Edits to a minibinder against a Paenibacillus DNA-packaging protein

The target was a DNA-packaging protein from Paenibacillus, possibly a single domain of it: MPLEDEVLDLIKQRMGLQEPVLDGLIKSYMDEIRQRILNYTRQQVVPTGLKYTWMNMTLDLLKVREYNRPEVAALLGAEAVEVKIGDTSVKLGASPSFTADVIVTGYAADLRRYRRMGWQG

The starting minibinder was: DKEDEKEEQLLELLIEFLKNQKHVSKRVIDALFRILRETLKNQGDPEGAKEIQKMKRKYKKSPDEIKKERKKFVKILEKLLKKVKKRKKKKQ

Predicted starting complex, target first:
């Protein structure tokens, strides 16, 4: 099974999703994270050892950007977090790409172990 | 200025996390505090960097203490945000 399919399945398992209704959205965020992993590690594909890192980074991105969705709010509730249902007034000056860059920085120690030295893809 | 824009985006992101009670992983919030602290130092605001470090220490000790201090933290962050917005206006 391709690593991308494994990561998608893991994310859906963590969110309690069985239906494909959010697959497109989740895959879109997985691709944003994948691009950043590849850029950081200078790899052509995401190493299998980063499967759970890829999952966790994508979950973090979902939590920041999609917190208003019931499926994501359920994920947040286990951490004793108040979720504002129906709050659509959140306007950020922070670009979506900036948020993903902060997430990459948070996982740099994990990613550095797979960084190729001196080679370009 | 790229550093002014970075400082503004870091502040806005942290304010949003605190106001809307969003929680991302510990790794992400630690990175956010670290990058913001370093950015404030680079921008010549060591007192702002000290405030961020104080917030980081309280966040690490107890998430419940963060809930009690949330309003105070947001007020400090909004003050820093106004400062960077004024600085950006003067440059352009």
């Amino acid at each position: 099974m391709p690593l991308e399919d494994e990561v998608l399945d893991l994310i859906k398992q963590r969110m309690g999703l069985q239906e494909p209704v959010l697959d497109g959205l989740i895959k879109s965020y997985m691709d944003e994270i994948r691009q950043r992993i590849l850029n950081y590690t200078r790899q052509q594909v995401v190493p299998t050892g980063l499967k759970y890192t890829w999952m966790n980074m994508t979950l973090d991105l979902l939590k920041v950007r999609e917190y208003n969705r019931p499926e994501v709010a359920a994920l947040l509730g286990a951490e004793a977090v108040e979720v504002k249902i129906g709050d659509t007034s959140v306007k950020l000056g922070a670009s979506p790409s900036f948020t993903a860059d902060v997430i990459v920085t948070g996982y740099a120690a994990d990613l550095r172990r797979y960084r190729r030295m001196g080679w370009q893809g | 200025d790229k550093e002014d824009e970075k400082e503004e985006q870091l502040l806005e992101l942290l304010i949003e996390f605190l106001k809307n009670q969003k929680h991302v992983s510990k790794r992400v919030i630690d990175a956010l505090f670290r990058i913001l602290r370093e950015t404030l130092k680079n921008q010549g605001d060591p007192e702002g960097a000290k405030e961020i470090q104080k917030m980081k220490r309280k966040y690490k000790k107890s998430p419940d203490e963060i809930k009690k201090e949330r309003k105070k933290f947001v007020k400090i962050l909004e003050k820093l945000l106004k400062k960077v917005k004024k600085r950006k206006k003067k440059k352009q």

Every structure and outcome reported here comes from a computed prediction, and none was measured.

The first candidate carried Q21->K, and predicted binding was essentially unchanged. In the loop after the binder's first helix, Q21 had only grazed target V81. The lysine rested against target V83, and binder H23 gained a hydrogen bond to target E79, but these contacts brought no net benefit. The starting design remained the parent sequence.

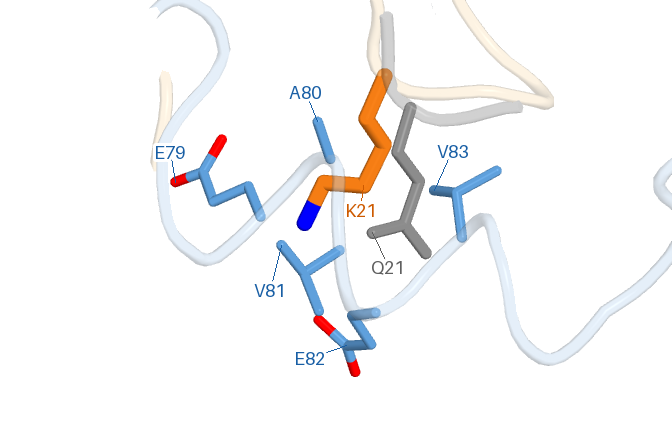
Q21->K near target E79, V81 and V83, with the old side chain gray, the new one orange and target residues blue. In every panel, a dashed line is a polar contact in that particular model; the text counts only contacts that most of the models share.

With S25->H/R27->M, the candidate ranked far lower, and the model could not place it reliably. Loop residue S25 had hydrogen-bonded to target D60, while R27 in helix 2 had lain against target G106 and Y107 and formed a salt bridge with D110. Histidine is much bulkier than serine and methionine has no charge, so either could have disrupted these pairings.

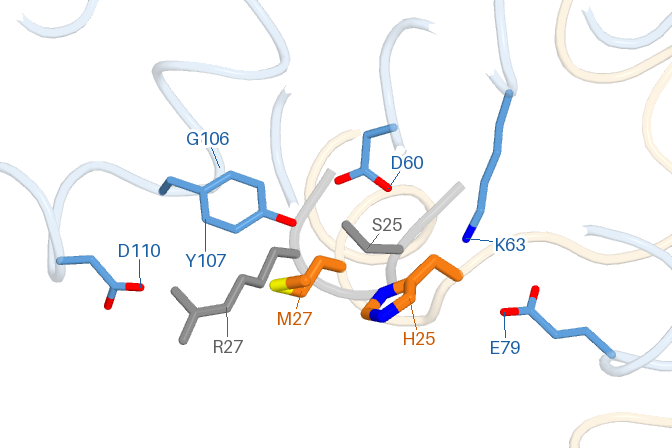
S25->H/R27->M overlaid on the parent's pose, near target D60, Y107 and D110.

K6->D/R27->T sharply reduced predicted binding, again leaving the pose uncertain. K6 in helix 1 had only brushed target F98. Losing the salt bridge from position 27 to target D110 was a likelier explanation, although the aspartate could also have contributed.

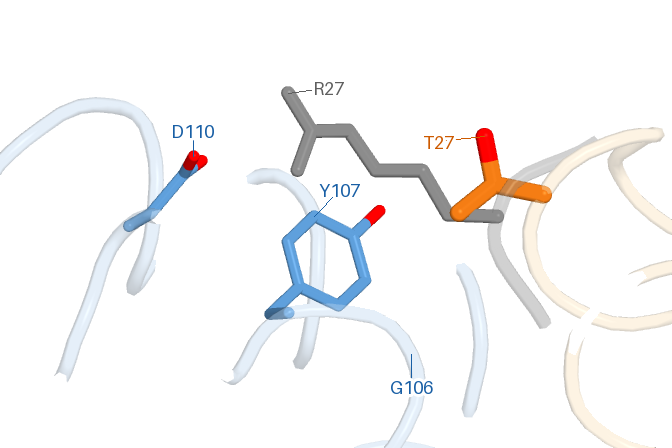
R27->T overlaid on the parent's pose, near target G106, Y107 and D110.

The L10->F/N20->A candidate also ranked far lower and had no dependable pose. L10 in helix 1 had sat against target F98, whereas loop residue N20 scarcely reached target E82 and K84. A rigid ring may have crowded the leucine's site, but the two edits were not separated.

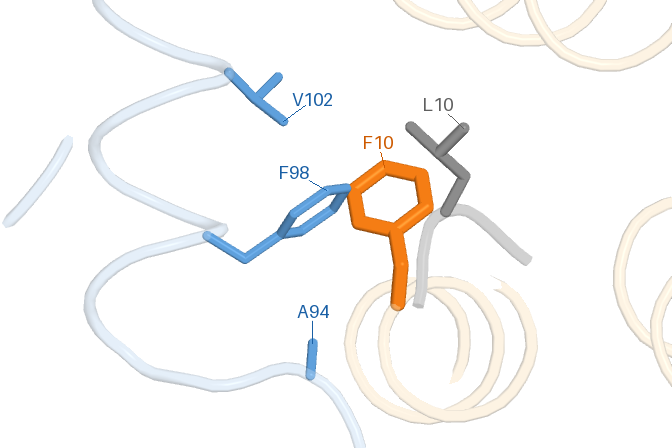
L10->F overlaid on the parent's pose, near target A94, F98 and V102.

V24->P/R27->K greatly improved predicted binding. In the loop, valine had contacted target V64, and proline reached both V64 and D60. Lysine kept the salt bridge to target D110 and the contact with Y107, which binder V28 now touched too. Proline restricts the backbone and may have steadied the approach to helix 2, though neither edit could be credited alone. The gain came despite binder D64 lying near the similarly charged target E79, and this candidate became the parent sequence.

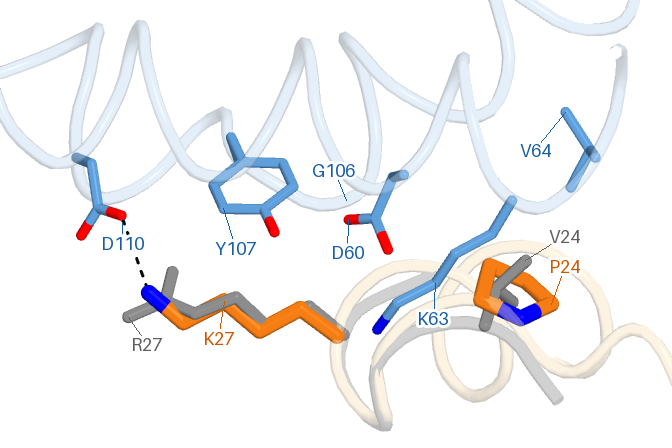
V24->P/R27->K beside target D60, V64, Y107 and D110.

For E12->W/Q21->K, predicted binding was reduced. E12 in helix 1 had hydrogen-bonded to the backbone of target G93 and A94. Tryptophan leaned on target L92 and G93 without those bonds, the pose shifted, and binder E16 lost target L92. K21 gained contacts with target Y67 and A80 and a salt bridge to E82. Since that lysine had been neutral in the starting design, suspicion fell on the tryptophan.

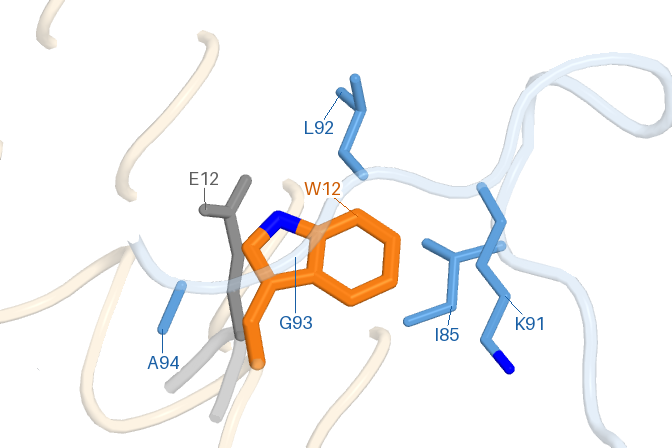
E12->W beside target L92, G93 and A94.

A candidate with E16->R/K27->F ranked far lower, with no reliable placement. E16 in helix 1 had rested on target L92, and the edit reversed its charge. Phenylalanine at 27 could not form the salt bridge to target D110. All three uncharged replacements there had now accompanied large losses, which suggested a need for positive charge, although each had come with a second edit.

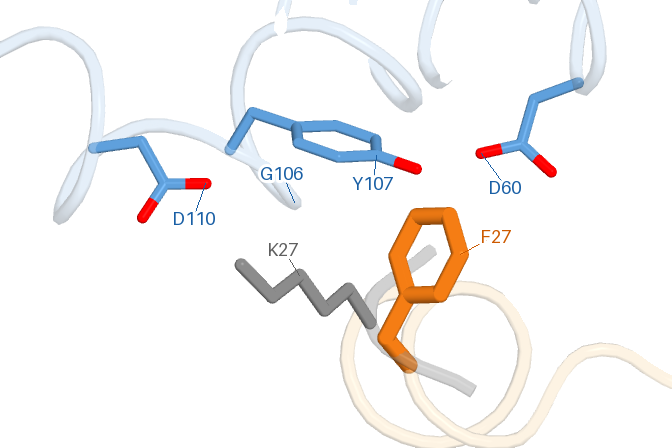
K27->F overlaid on the parent's pose, near target Y107 and D110.

Predicted binding fell steeply with K6->F/L32->Y, and the pose became uncertain. In the parent sequence, K6 lightly touched target F98, and L32 in helix 2 lightly touched target V102. The aromatic rings may have been too large for this hydrophobic patch or disturbed the binder's own packing.

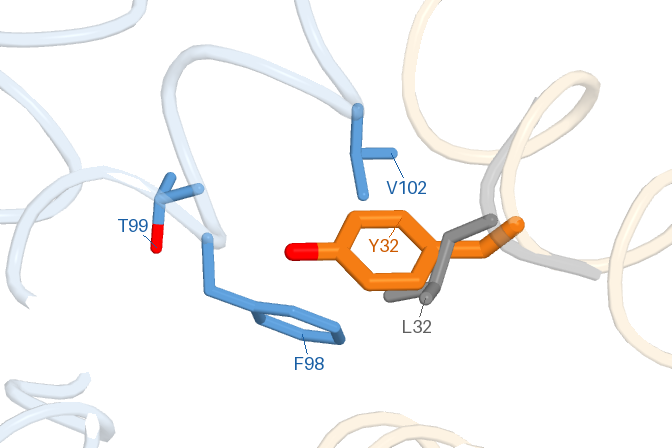
L32->Y near target F98, T99 and V102.

V74->I ranked lower. Neither side chain at this helix 4 position made a lasting contact with the target, yet binder P24 lost its contact with target D60. The extra carbon may have acted through the binder's fold, but the contacts did not establish a cause.

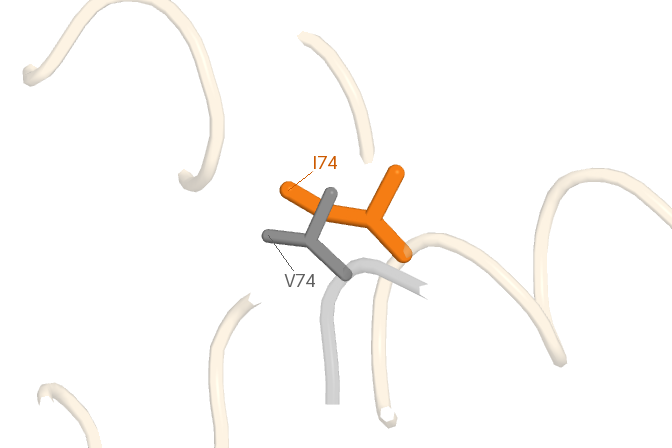
V74->I, with no target residue close enough to be drawn.

After E8->R, predicted binding was greatly reduced and no pose could be trusted. E8 in helix 1 had no persistent target contact, so the interface offered no direct explanation. Reversing its charge might have upset the helix or the binder's overall electrostatics.

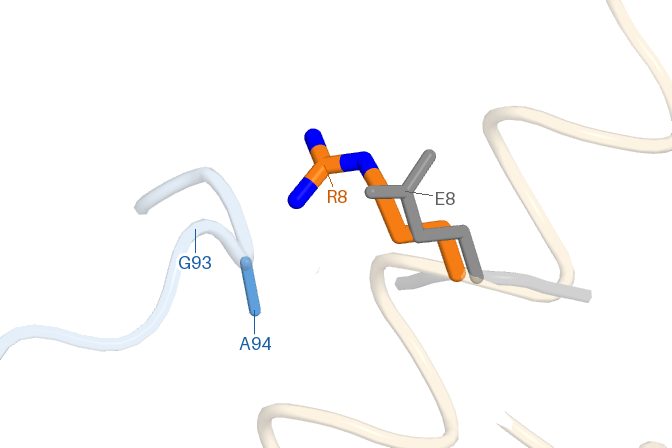
E8->R overlaid on the parent's pose, near target G93 and A94.

K22->L left predicted binding about the same. The loop lysine had lain against target Y67, and leucine reached V64 as well. Binder N20 gained a hydrogen bond to target Y67, and binder E16 a salt bridge to target R65. However, binder L13 lost target F98 and T99, and binder P24 lost target D60, so gains and losses may have cancelled. The parent sequence was kept.

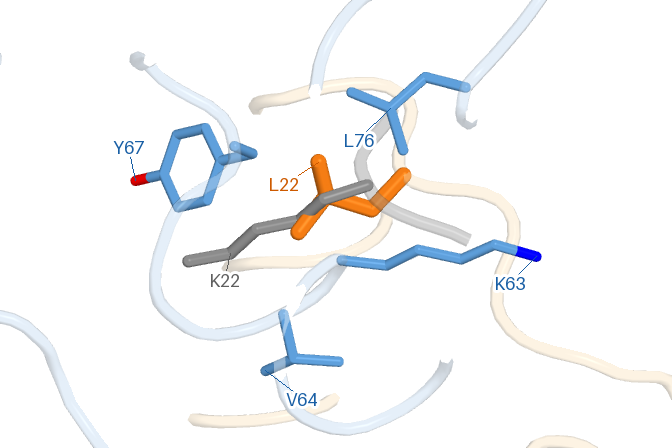
K22->L beside target V64, Y67 and L76.

The Q9->K/S25->I candidate ranked far lower and could not be placed with confidence. Q9 in helix 1 had fitted against target A94 and F98 while hydrogen-bonding to the backbone of S95. The S25 side chain had hydrogen-bonded to target D60 and Y107. Isoleucine has no hydroxyl and lysine cannot accept hydrogen bonds as an amide does, so both polar anchors were plausibly disturbed.

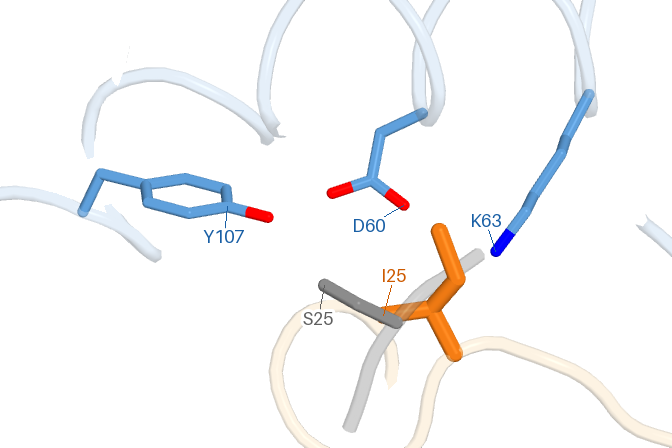
S25->I overlaid on the parent's pose, near target D60, K63 and Y107.

E12->F/Q21->M likewise reduced predicted binding severely, leaving no clear pose. Q21 had hardly touched target L76 and E79, whereas E12 had bonded to the backbone of target G93 and A94. This second aromatic at position 12 pointed to a preference for a hydrogen-bond acceptor, though it too came with another edit.

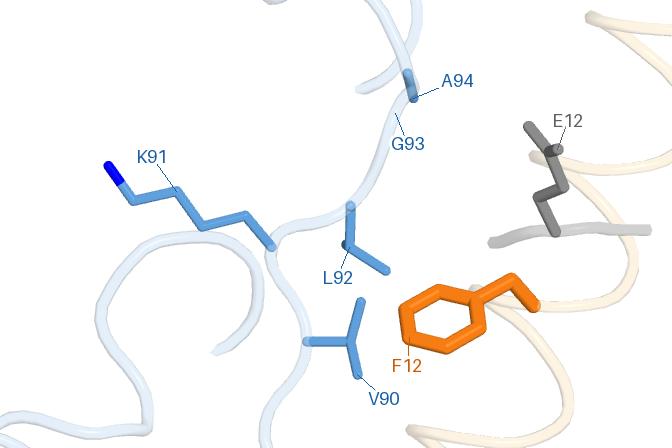
E12->F near target L92, G93 and A94.

With I15->Q/R34->K, the candidate ranked far lower and its placement was unreliable. I15 in helix 1 had only skimmed target L92, as R34 in helix 2 had target T105. Such slight contacts did not account for the loss, though replacing a hydrophobic isoleucine might have loosened the binder's fold.

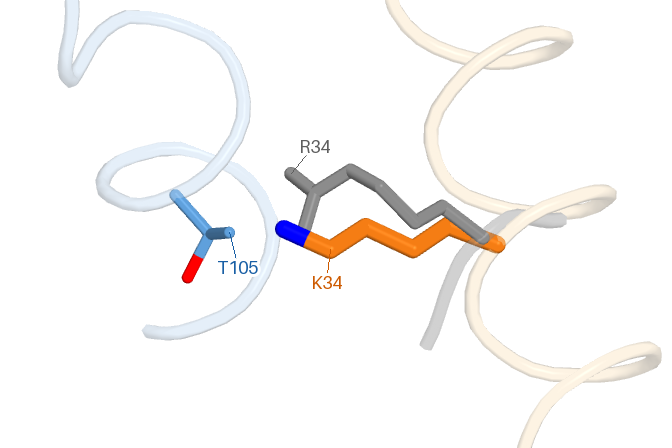
R34->K overlaid on the parent's pose, near target T105.

K22->I improved predicted binding. Isoleucine extended the lysine's contact with target Y67 to V64, a suitably hydrophobic pair. Binder K19, N20 and K27 gained contacts with target V90, Y67 and G106, respectively, and binder D64 was no longer close to target E79, while binder L13 and P24 lost target F98 and D60. Leucine had reached the same two residues without benefit, so hydrophobicity alone seemed insufficient, and isoleucine's branching near the backbone may have suited the loop better. This became the parent sequence.

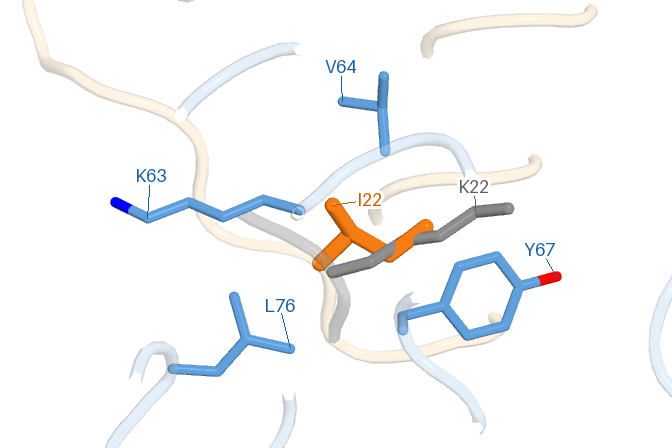
K22->I beside target V64, Y67 and L76.

The P24->A candidate ranked far lower. Proline had made only light contact with target D60, K63 and V64, and alanine still grazed D60 and V64. Farther away, binder E16 and K19 lost target L92 and V90, although binder K67 gained a salt bridge to target E79. So large an effect from so little local change suggested that proline mattered mainly by shaping the loop.

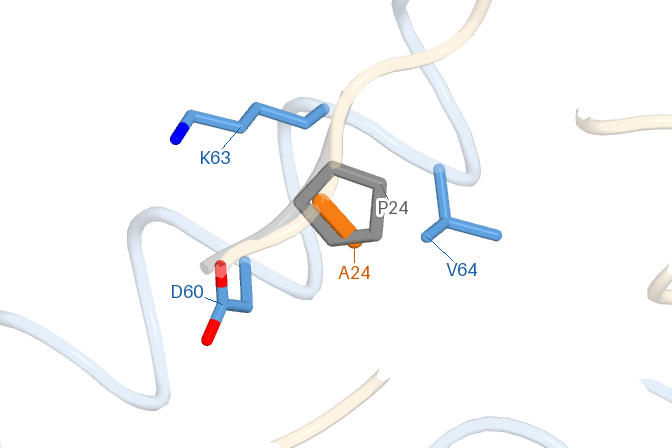
P24->A beside target D60, K63 and V64.

Predicted binding was effectively unchanged by K19->E/Q21->R. At the end of helix 1, glutamate gave up the lysine's contact with target V90 and only brushed V83. Arginine, replacing a glutamine with little contact, lay against target A80 and V83 and formed a salt bridge to E79, as did binder R70. The edits may have offset each other, or these bridges may have added little. Neither edit was kept.

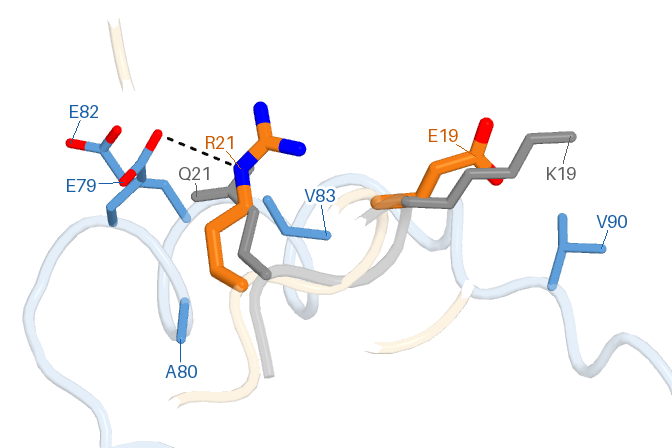
K19->E/Q21->R near target E79, A80, V83 and V90.

N20->G ranked higher. The asparagine had rested on target Y67, whereas glycine only just reached target K84. Binder K19 lost target V90 but formed a backbone-to-backbone hydrogen bond with target I85. Binder L13 gained target L92 and F98, while binder F17 lost target V64. Glycine tolerates backbone angles that other residues resist, which may have let the turn settle against the target's loop. This candidate became the parent sequence.

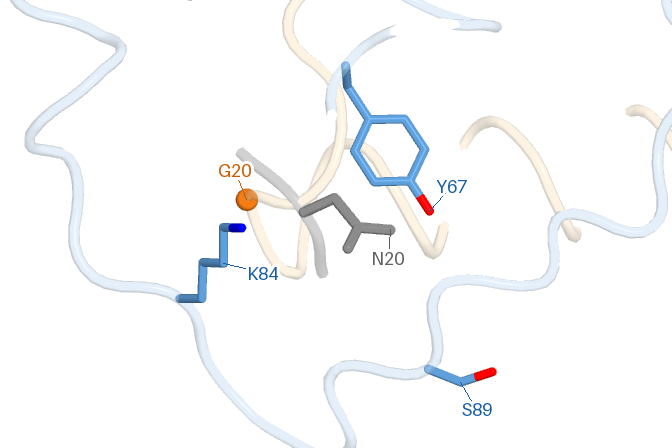
N20->G near target Y67, K84 and S89.

E12->D left predicted binding about level. Glutamate had touched target G93 and bonded to the backbone of A94, while aspartate touched L92 and G93 and bonded to the backbone of both G93 and A94. Elsewhere, binder L13, Q21 and K67 lost interactions with target L92, Y67 and E82, respectively. The shorter carboxylate apparently did the same job, and the parent sequence was retained.

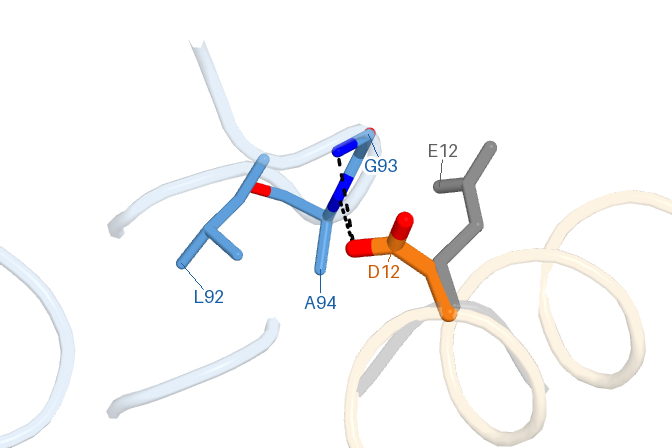
E12->D beside target L92, G93 and A94.

The best design carried N20->G/K22->I/V24->P/R27->K. It ranked far higher than the starting design, with a confidently predicted interface, and its sequence was: DKEDEKEEQLLELLIEFLKGQIHPSKKVIDALFRILRETLKNQGDPEGAKEIQKMKRKYKKSPDEIKKERKKFVKILEKLLKKVKKRKKKKQ

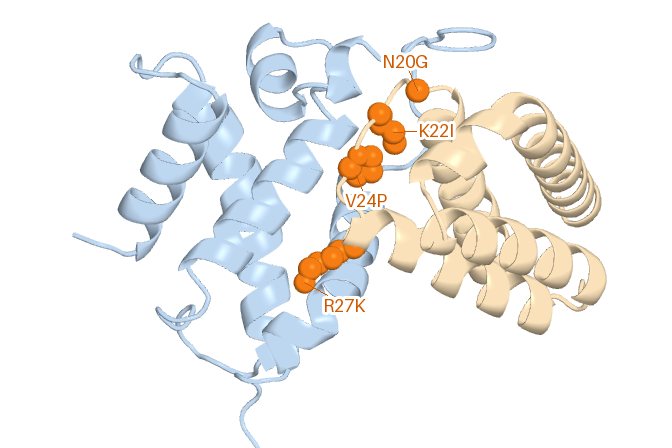
The final complex, with the target pale blue, the binder pale orange and side chains that differ from the start as orange spheres.

Overall, the predictions favored aliphatic side chains on the target's hydrophobic surface, with binder L10 and L13 against F98, and V28, A31, L32 and I35 along the stretch from V102 to T105. Around these they favored specific polar partners from the binder: Q9 for target S95, an acidic residue at 12 for the G93 and A94 backbone, S25 for D60, and a positive charge at 27 for D110. In the binder's loop, they favored glycine at 20, isoleucine at 22 against target V64 and Y67, and proline at 24. Binder K67 and R70 in helix 4 added salt bridges to target E82, though they were never varied.

The predictions disfavored alanine at 24, arginine at 8 and isoleucine at 74, the last two despite having no steady target contact in the parent sequence. On the weaker evidence of paired edits, they also argued against aromatic rings at 10, 12 or 32, bulky residues at 25, and loss of the charge at 27. No candidate with a new positive charge at 21 ranked higher, even when it formed a salt bridge.